Designing a nanobody against an archaeal RelE/StbE protein

The target is an archaeal mRNA interferase of the RelE/StbE family. Its sequence is: MSYSLFISSECKKEIKKLTRKNVQLENILEKKIKDILENPTRFKPLRNELAGHYRVHIMTSFVLIFTVDLEERTVSLVHFSHHDDAYKR

The site spans an exposed strand near the target's N-terminus, neighbouring strands and an adjoining helical surface. Our starting binder is this nanobody: QVQLVESGGGLVQAGGTLKLSCAASGSLSGNSDLAWYRQAPGKQRELVASIAGGFVKDYADSVKGRFTISKDNAENTLYLRMNSLKPEDTAVYYCKANIRRRGRLYDYWGQGTQVTVSS

Predicted structure:
């Protein structure tokens, strides 16, 4: 049984902005999200101030941050950013 | 409460095209997980196509390349464009929405629209 998907308003804007002229990125991102929805617990969660969050790299340049609600079986996408912007916070 | 109403079904010759619509009476956020299912006589209801979070699309193998799911964000409407229809596509088609309300997930189903494909 796969998970339901929620994408924050911020993350929707980030995805639209970064994939607008990059079909390859959009396709790879979509495939990765499908993989996450099938089994989100195979990913290693972050620790400390980002406890409960997960980070995956998309290609070499992008980072997707998400959370998982096991009880409601929901994956929530929180941020999608360029690697350099991830350091800015 | 959300009510879903399908339309656009009917009788069509093999090879033909139909476009199904599913109008929602309540607000569907861009985060609703939406899907089309179908049920042929004597068979279990099966997933045809889905769009998760308004972004991730998936299709049953039997309809890949022929059917296209889409959502109009402004019109609160889910679509299924069906090309190259086959008699095997004959079924009642149902719209489904999985909607998050106050932290809980609810399934809403339409009443269905008949699609009949003659050979």
């Amino acid at each position: 049984m796969s998970y339901s998907l929620f994408i924050s308003s911020e993350c929707k804007k980030e995805i639209k902005k970064l994939t607008r002229k990059n079909v390859q990125l959009e396709n790879i991102l979509e495939k990765k999200i499908k993989d996450i929805l099938e089994n989100p617990t195979r990913f290693k969660p972050l620790r400390n101030e980002l406890a409960g969050h997960y980070r995956v790299h998309i290609m070499t340049s992008f980072v997707l941050i998400f959370t998982v609600d096991l009880e409601e079986r929901t994956v929530s996408l929180v941020h999608f950013s360029h690697h350099d912007d991830a350091y800015k916070r | 409460q959300v009510q879903l109403v399908e339309s656009g079904g009917g009788l069509v010759q093999a090879g033909g095209t139909l476009k199904l619509s599913c109008a929602a009476s309540g607000s569907l956020s861009g985060n609703s997980d939406l899907a089309w299912y179908r049920q042929a006589p004597g068979k279990q209801r099966e997933l045809v196509a889905s769009i998760a979070g308004g972004f991730v699309k998936d299709y049953a193998d039997s309809v890949k390349g022929r059917f296209t799911i889409s959502k109009d964000n402004a019109e609160n409407t889910l679509y299924l464009r069906m090309n190259s229809l086959k008699p095997e596509d004959t079924a009642v088609y149902y719209c489904k929405a999985n909607i998050r309300r106050r932290g809980r997930l609810y399934d809403y189903w339409g009443q269905g629209t008949q699609v009949t494909v003659s050979s």

Residues are numbered sequentially along each chain, without an antibody scheme. Initially, the nanobody's CDR1 loop meets target strand residues S4 to I7, CDR2 lies mainly against the helices, and CDR3 reaches target S4 and T74.

All structures and outcomes here are inferred from computer predictions, and none is measured. Each variant carries mutations in the best nanobody so far, called the parent.

Q: What happens when N31W in CDR1 is paired with N98Y in CDR3?

A: Predicted affinity is lower. In the parent, N31 rests against target F6 and I7 and hydrogen-bonds to the I7 backbone, while N98 bonds to target S4. Large rings may fit these polar sites poorly, but the variant cannot be placed reliably, and neither mutation is tested alone.

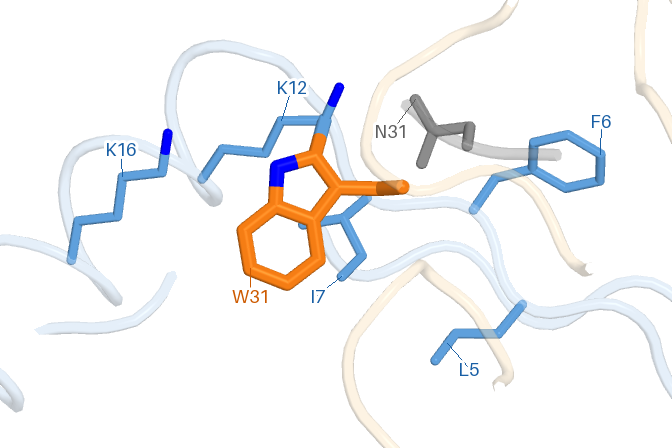
N31W near target F6, I7 and K12, with the old side chain gray, the new one orange and target residues blue. Here and below, any dashes link polar atoms that lie close in one sampled model; the text follows the consensus of the predictions, so the two can differ.

Q: How does G53S, in CDR2, fare?

A: It gives far lower predicted affinity. The parent's glycine only grazes target L5 and I7. Serine adds bulk and restricts the backbone, which this version of the loop may not accommodate, though there is no dependable structure to check.

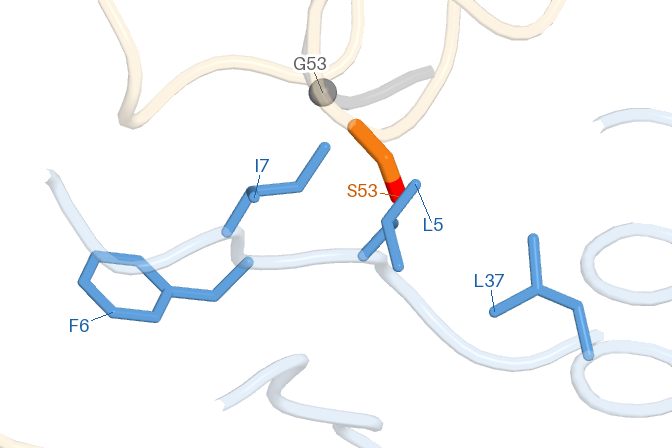
G53S overlaid on the parent's pose, beside target L5, F6 and I7.

Q: What does R100S do in CDR3?

A: Predicted affinity falls sharply, and the binding position becomes uncertain. Binder R100 lies against target T74, and serine is plausibly too short to cover that surface.

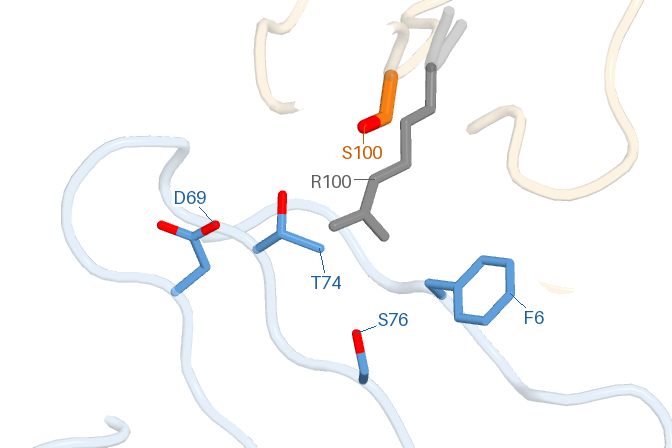
R100S overlaid on the parent's pose, near target F6, T74 and S76.

Q: Suppose we combine F55V in CDR2 with R100H?

A: The result is much lower predicted affinity, without a trustworthy pose. Binder F55 sits among target I15, E26, L29, E30 and I33. Valine probably fills less of that largely nonpolar patch, but R100 changes too, so the blame cannot be divided.

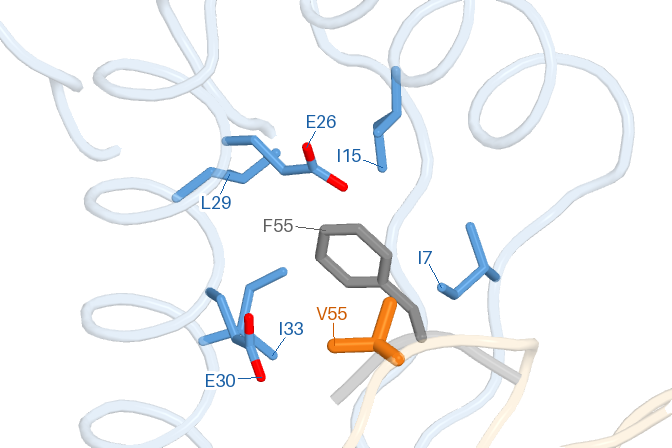
F55V overlaid on the parent's pose, among target I15, L29 and I33.

Q: And N98T by itself?

A: Predicted affinity is higher, and this variant becomes the parent. Binder N98 hydrogen-bonds to target S4, whereas threonine merely brushes it. Meanwhile, binder R100 gains contact with target F6, and binder L105 with target S4. Threonine suits extended backbones and may let CDR3 settle against the sheet, so that the added packing outweighs a lost hydrogen bond.

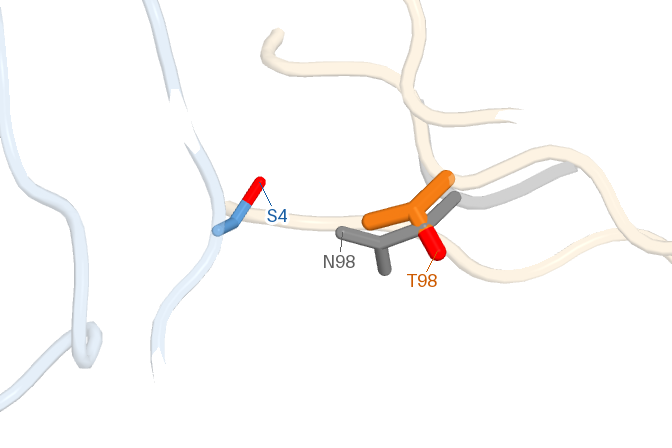
N98T beside target S4.

Q: With T98 in place, what does G53S do?

A: Predicted affinity is again far lower, and no reliable pose emerges. Binder G53 still only skims target L5 and I7, so the CDR3 mutation apparently does nothing to help serine fit here.

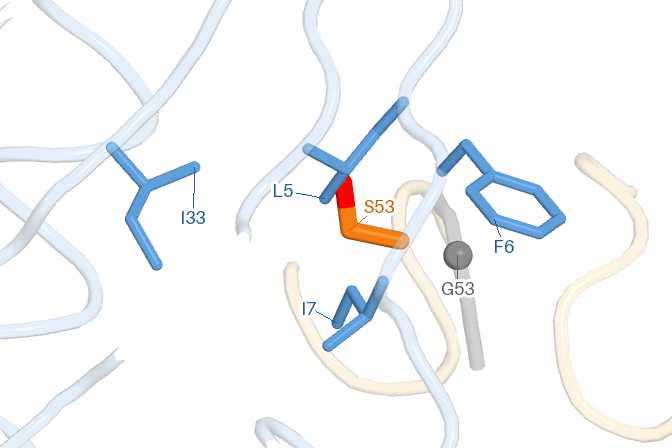
G53S overlaid on the parent's pose, near target L5, I7 and I33.

Q: What about A52L, F55L and K57I together in CDR2?

A: They lower predicted affinity greatly. In the parent, A52 touches target L5, F55 covers the helical patch, and the K57 backbone bonds to target E30. Reshaping all three may disturb how the loop sits, but the new contacts are too uncertain to read.

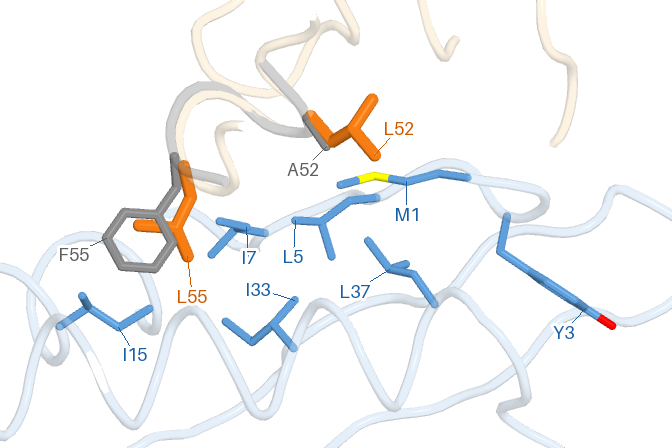
F55L and A52L overlaid on the parent's pose, with target L5, I15 and I33.

Q: What follows from D33N, K57T and L105Y, one in each loop?

A: Predicted affinity drops steeply. Binder D33 hydrogen-bonds to target S4 and the L5 backbone, and binder L105 leans on S4. The backbones of binder K57 and L105 bond to target E30 and E72, respectively. With no credible pose, we cannot tell which of these attachments suffers.

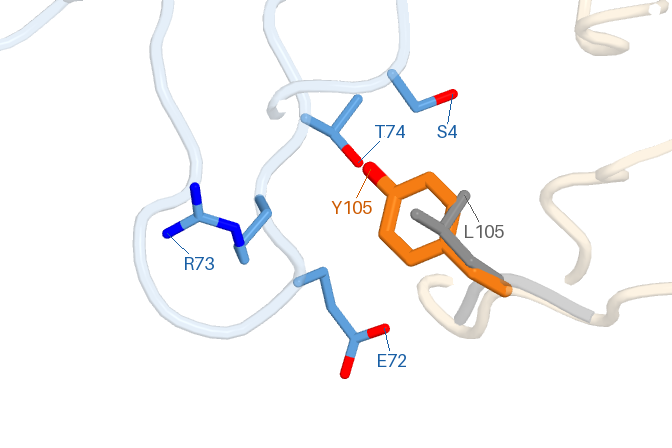
L105Y overlaid on the parent's pose, near target S4, E72 and T74.

Q: What does A52L do alone?

A: It leaves predicted affinity far lower and the pose unresolved. The small alanine nestles against target L5, and leucine may be hard to fit with the surrounding binder residues as they stand.

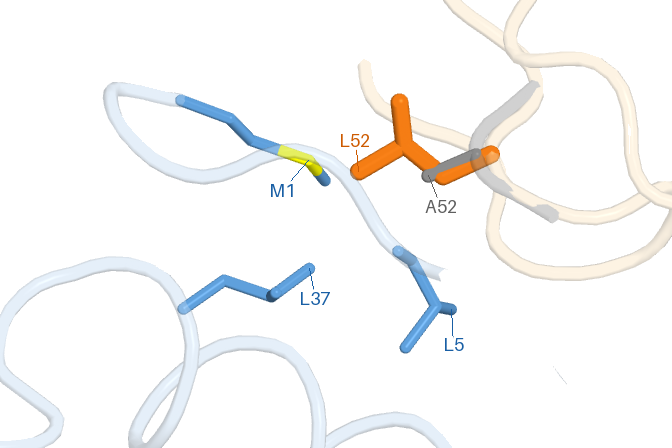
A52L overlaid on the parent's pose, beside target M1, L5 and L37.

Q: And D33N together with A52L?

A: Predicted affinity rises, and both mutations are carried forward. Binder L52 reaches target M1 as well as L5. Binder N33 keeps the bond to the target L5 backbone but trades its S4 contacts for packing on F6. Binder V56 gains target L5, binder L105 shifts from target S4 to F6 and T74, and binder N31 loses target F6.

Only D33N separates this variant from the previous one, so it makes the difference when leucine is present. Perhaps a neutral amide is easier to bury than a charged aspartate, allowing a fit with room for L52.

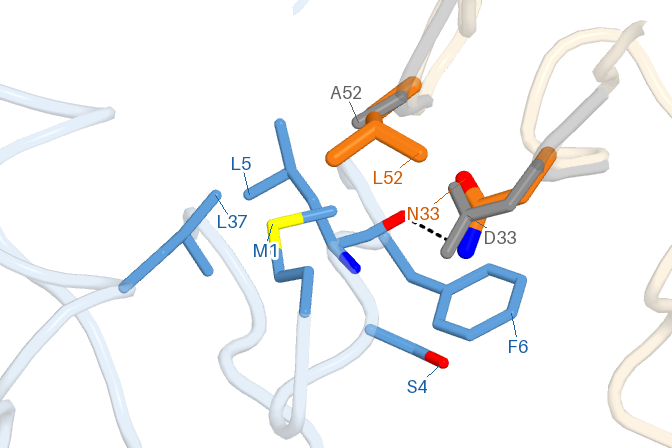
D33N and A52L with target M1, S4, L5 and F6.

Q: How does this parent respond to T98D and R100K?

A: Its predicted affinity becomes much lower. Lysine still touches target F6 but lacks arginine's hydrogen bond to target S76. Binder D98 brings a charge while hardly meeting target S4, and binder N31 shifts its packing from target I7 to F6. Either mutation could contribute.

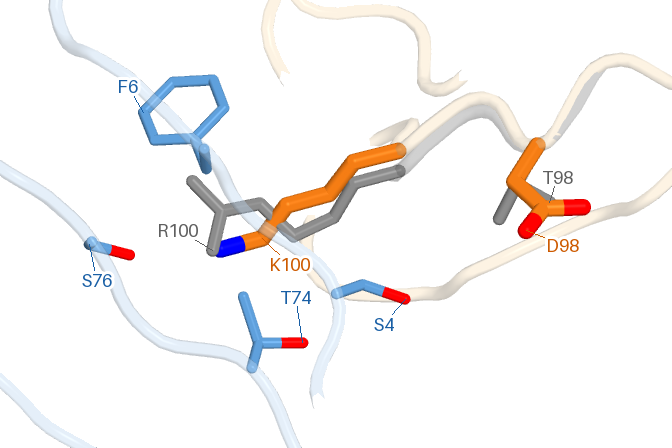
R100K and T98D near target S4, F6 and S76.

Q: What if we make N33E, L52V and V56L?

A: Far lower predicted affinity results, with no clear placement. Glutamate adds length and charge where binder N33 meets the target backbone. Valine shortens the side chain that reaches target M1, and leucine enlarges the one against target L5, E30, I33 and K34. Any of these might spoil the fit.

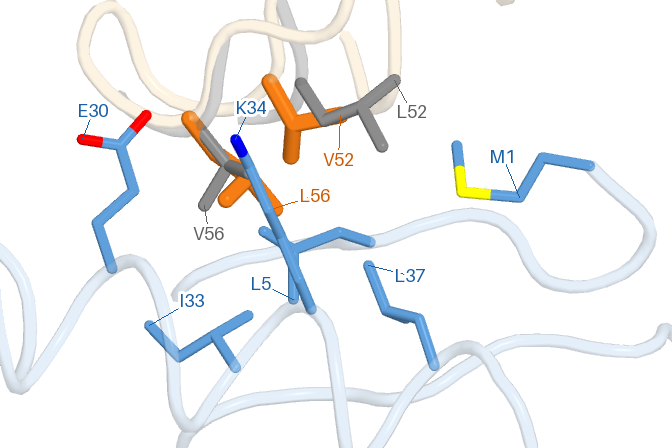
V56L and L52V overlaid on the parent's pose, with target M1, L5, I33 and K34.

Q: What is the effect of R100K alone?

A: Predicted affinity is much lower, even without T98D. The pose is uncertain, but positive charge is evidently insufficient. Arginine's longer reach and flat, hydrogen-bonding tip probably let it engage target F6 and S76 together.

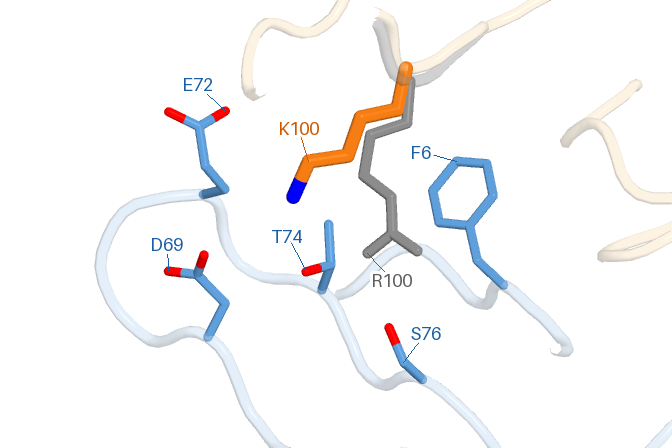
R100K overlaid on the parent's pose, near target F6, T74 and S76.

Q: Where do G30D in CDR1 and F55L take us?

A: Predicted affinity is essentially unchanged, and the parent stays. Binder D30 retains a backbone bond to target K12 and adds a salt bridge with it. Binder L55 gives up the helical patch and touches target I7, while binder N31 and N33 pick up target F6 and S4, respectively. Gains and losses may be cancelling.

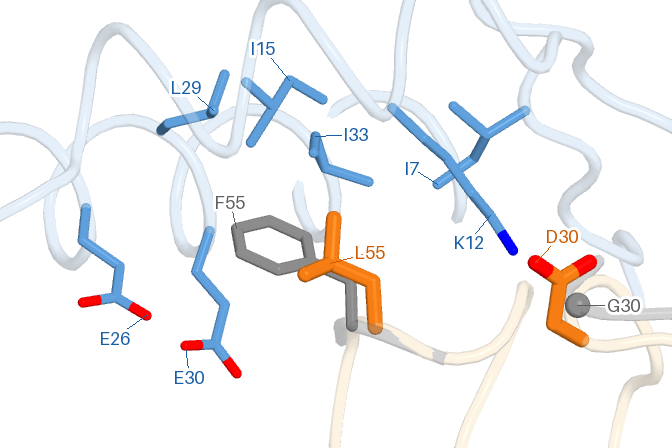
F55L and G30D with target I7, K12, I15 and I33.

Q: What about L52I with F55Y?

A: This pair makes predicted affinity far lower. Isoleucine branches nearer the backbone than the leucine that meets target M1 and L5, and tyrosine brings a hydroxyl to the largely nonpolar helical patch. Either could misfit, but the modelled complex is too doubtful to say.

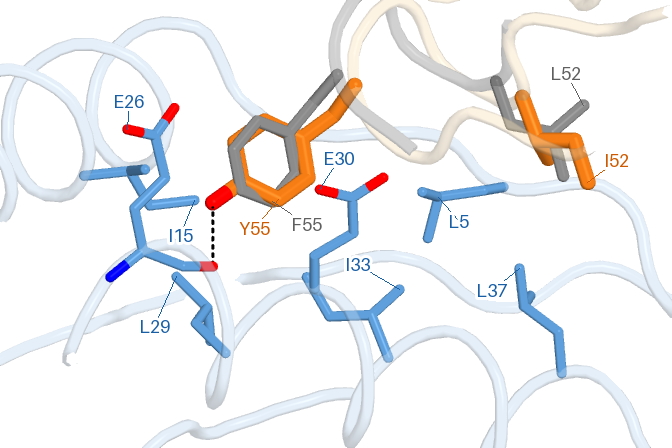
F55Y and L52I near target L5, I15, L29 and I33.

Q: What comes of combining G30D, G53S and L105V?

A: Predicted affinity is higher, and all three join the parent. Binder D30 packs against target K12 and forms the salt bridge. Where glycine made scant contact, binder S53 now presses on target L5 and I7, bonds to the L5 backbone and uses its own backbone to bond to target K12. Binder V105 loses leucine's packing on target F6 and T74 but makes a backbone bond to target E72. Binder N31 and N33 regain target F6 and S4, respectively.

G53S was costly in earlier parents, so its value seems to depend on its neighbours. None of these three mutations can claim the gain alone.

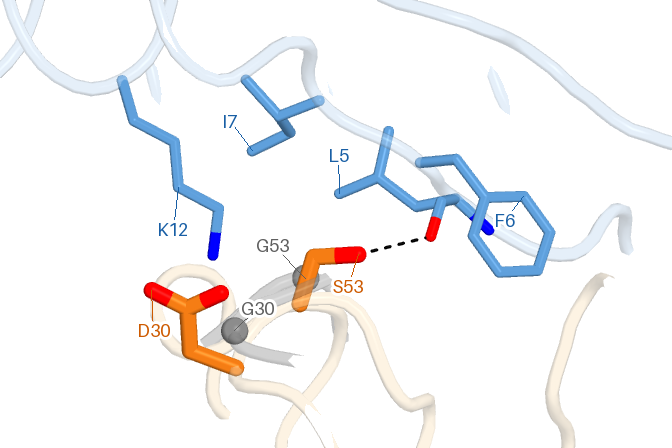
G53S and G30D beside target L5, I7 and K12.

Q: How do V56Y and R100M compare with this parent?

A: They give lower predicted affinity. Tyrosine reaches target L37 but leaves E30, while methionine touches target F6 and T74 without bonding to S76. Binder S53 loses packing on target L5, and binder F55 exchanges target E26 and L29 for I7. Both the missing bond and a displaced CDR2 are plausible causes.

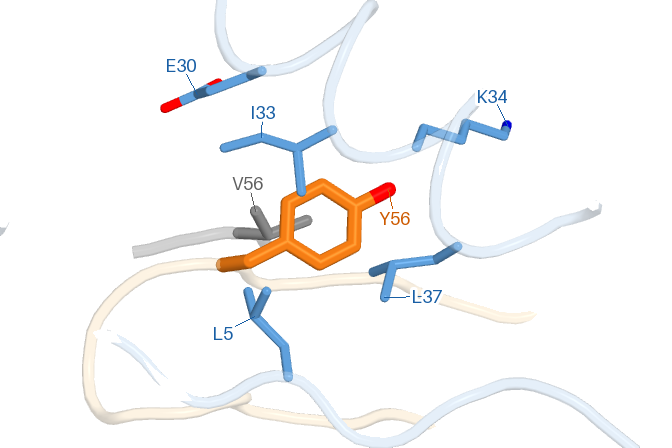
V56Y among target L5, E30, I33, K34 and L37.

Q: What happens with V56K and K57E?

A: Predicted affinity goes down. Of valine's contacts, K56 keeps only target E30, and E57 loses the backbone bonds to target E30 and K34. Binder F55 trades target I15 and E26 for I7, and binder S53 no longer packs against target L5. The new charges seem to loosen CDR2 from the helices.

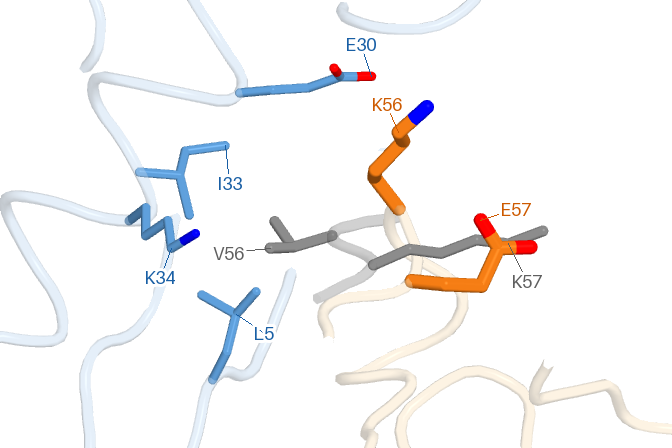
V56K and K57E near target L5, E30, I33 and K34.

The best design overall carries G30D, D33N, A52L, G53S, N98T and L105V. Its interface is modelled with confidence, and its predicted affinity is far higher than at the start. Its sequence is: QVQLVESGGGLVQAGGTLKLSCAASGSLSDNSNLAWYRQAPGKQRELVASILSGFVKDYADSVKGRFTISKDNAENTLYLRMNSLKPEDTAVYYCKATIRRRGRVYDYWGQGTQVTVSS

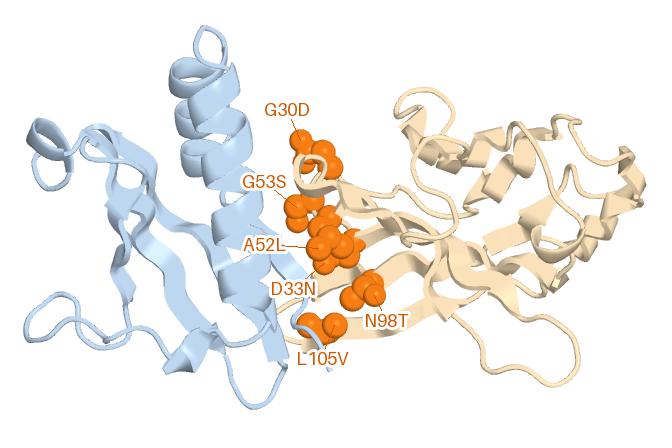
The final complex, with the target pale blue, the binder pale orange and side chains that differ from the start as orange spheres.

For this target, the predictions favor a binder that hydrogen-bonds to the exposed strand while covering the helices beside it. Small, neutral polar side chains at binder N31, N33 and S53 meet the backbone of target L5 and I7, and an acidic binder D30 pairs with target K12. Binder L52, F55 and V56 supply nonpolar packing, with the K57 backbone holding target E30 and K34. In CDR3, they favor compact T98 and an arginine at position 100 that spans target F6 and S76, with binder R104 and the V105 backbone engaging target E72.

They argue against replacing binder R100, even with lysine. On the weaker evidence of combined mutations, they also disfavor replacing F55, adding bulk or charge at position 56, and placing large rings at 31 and 98. Binder L52 and S53 are favored only in combination: each lowers predicted affinity sharply when introduced alone, yet both belong to the best design.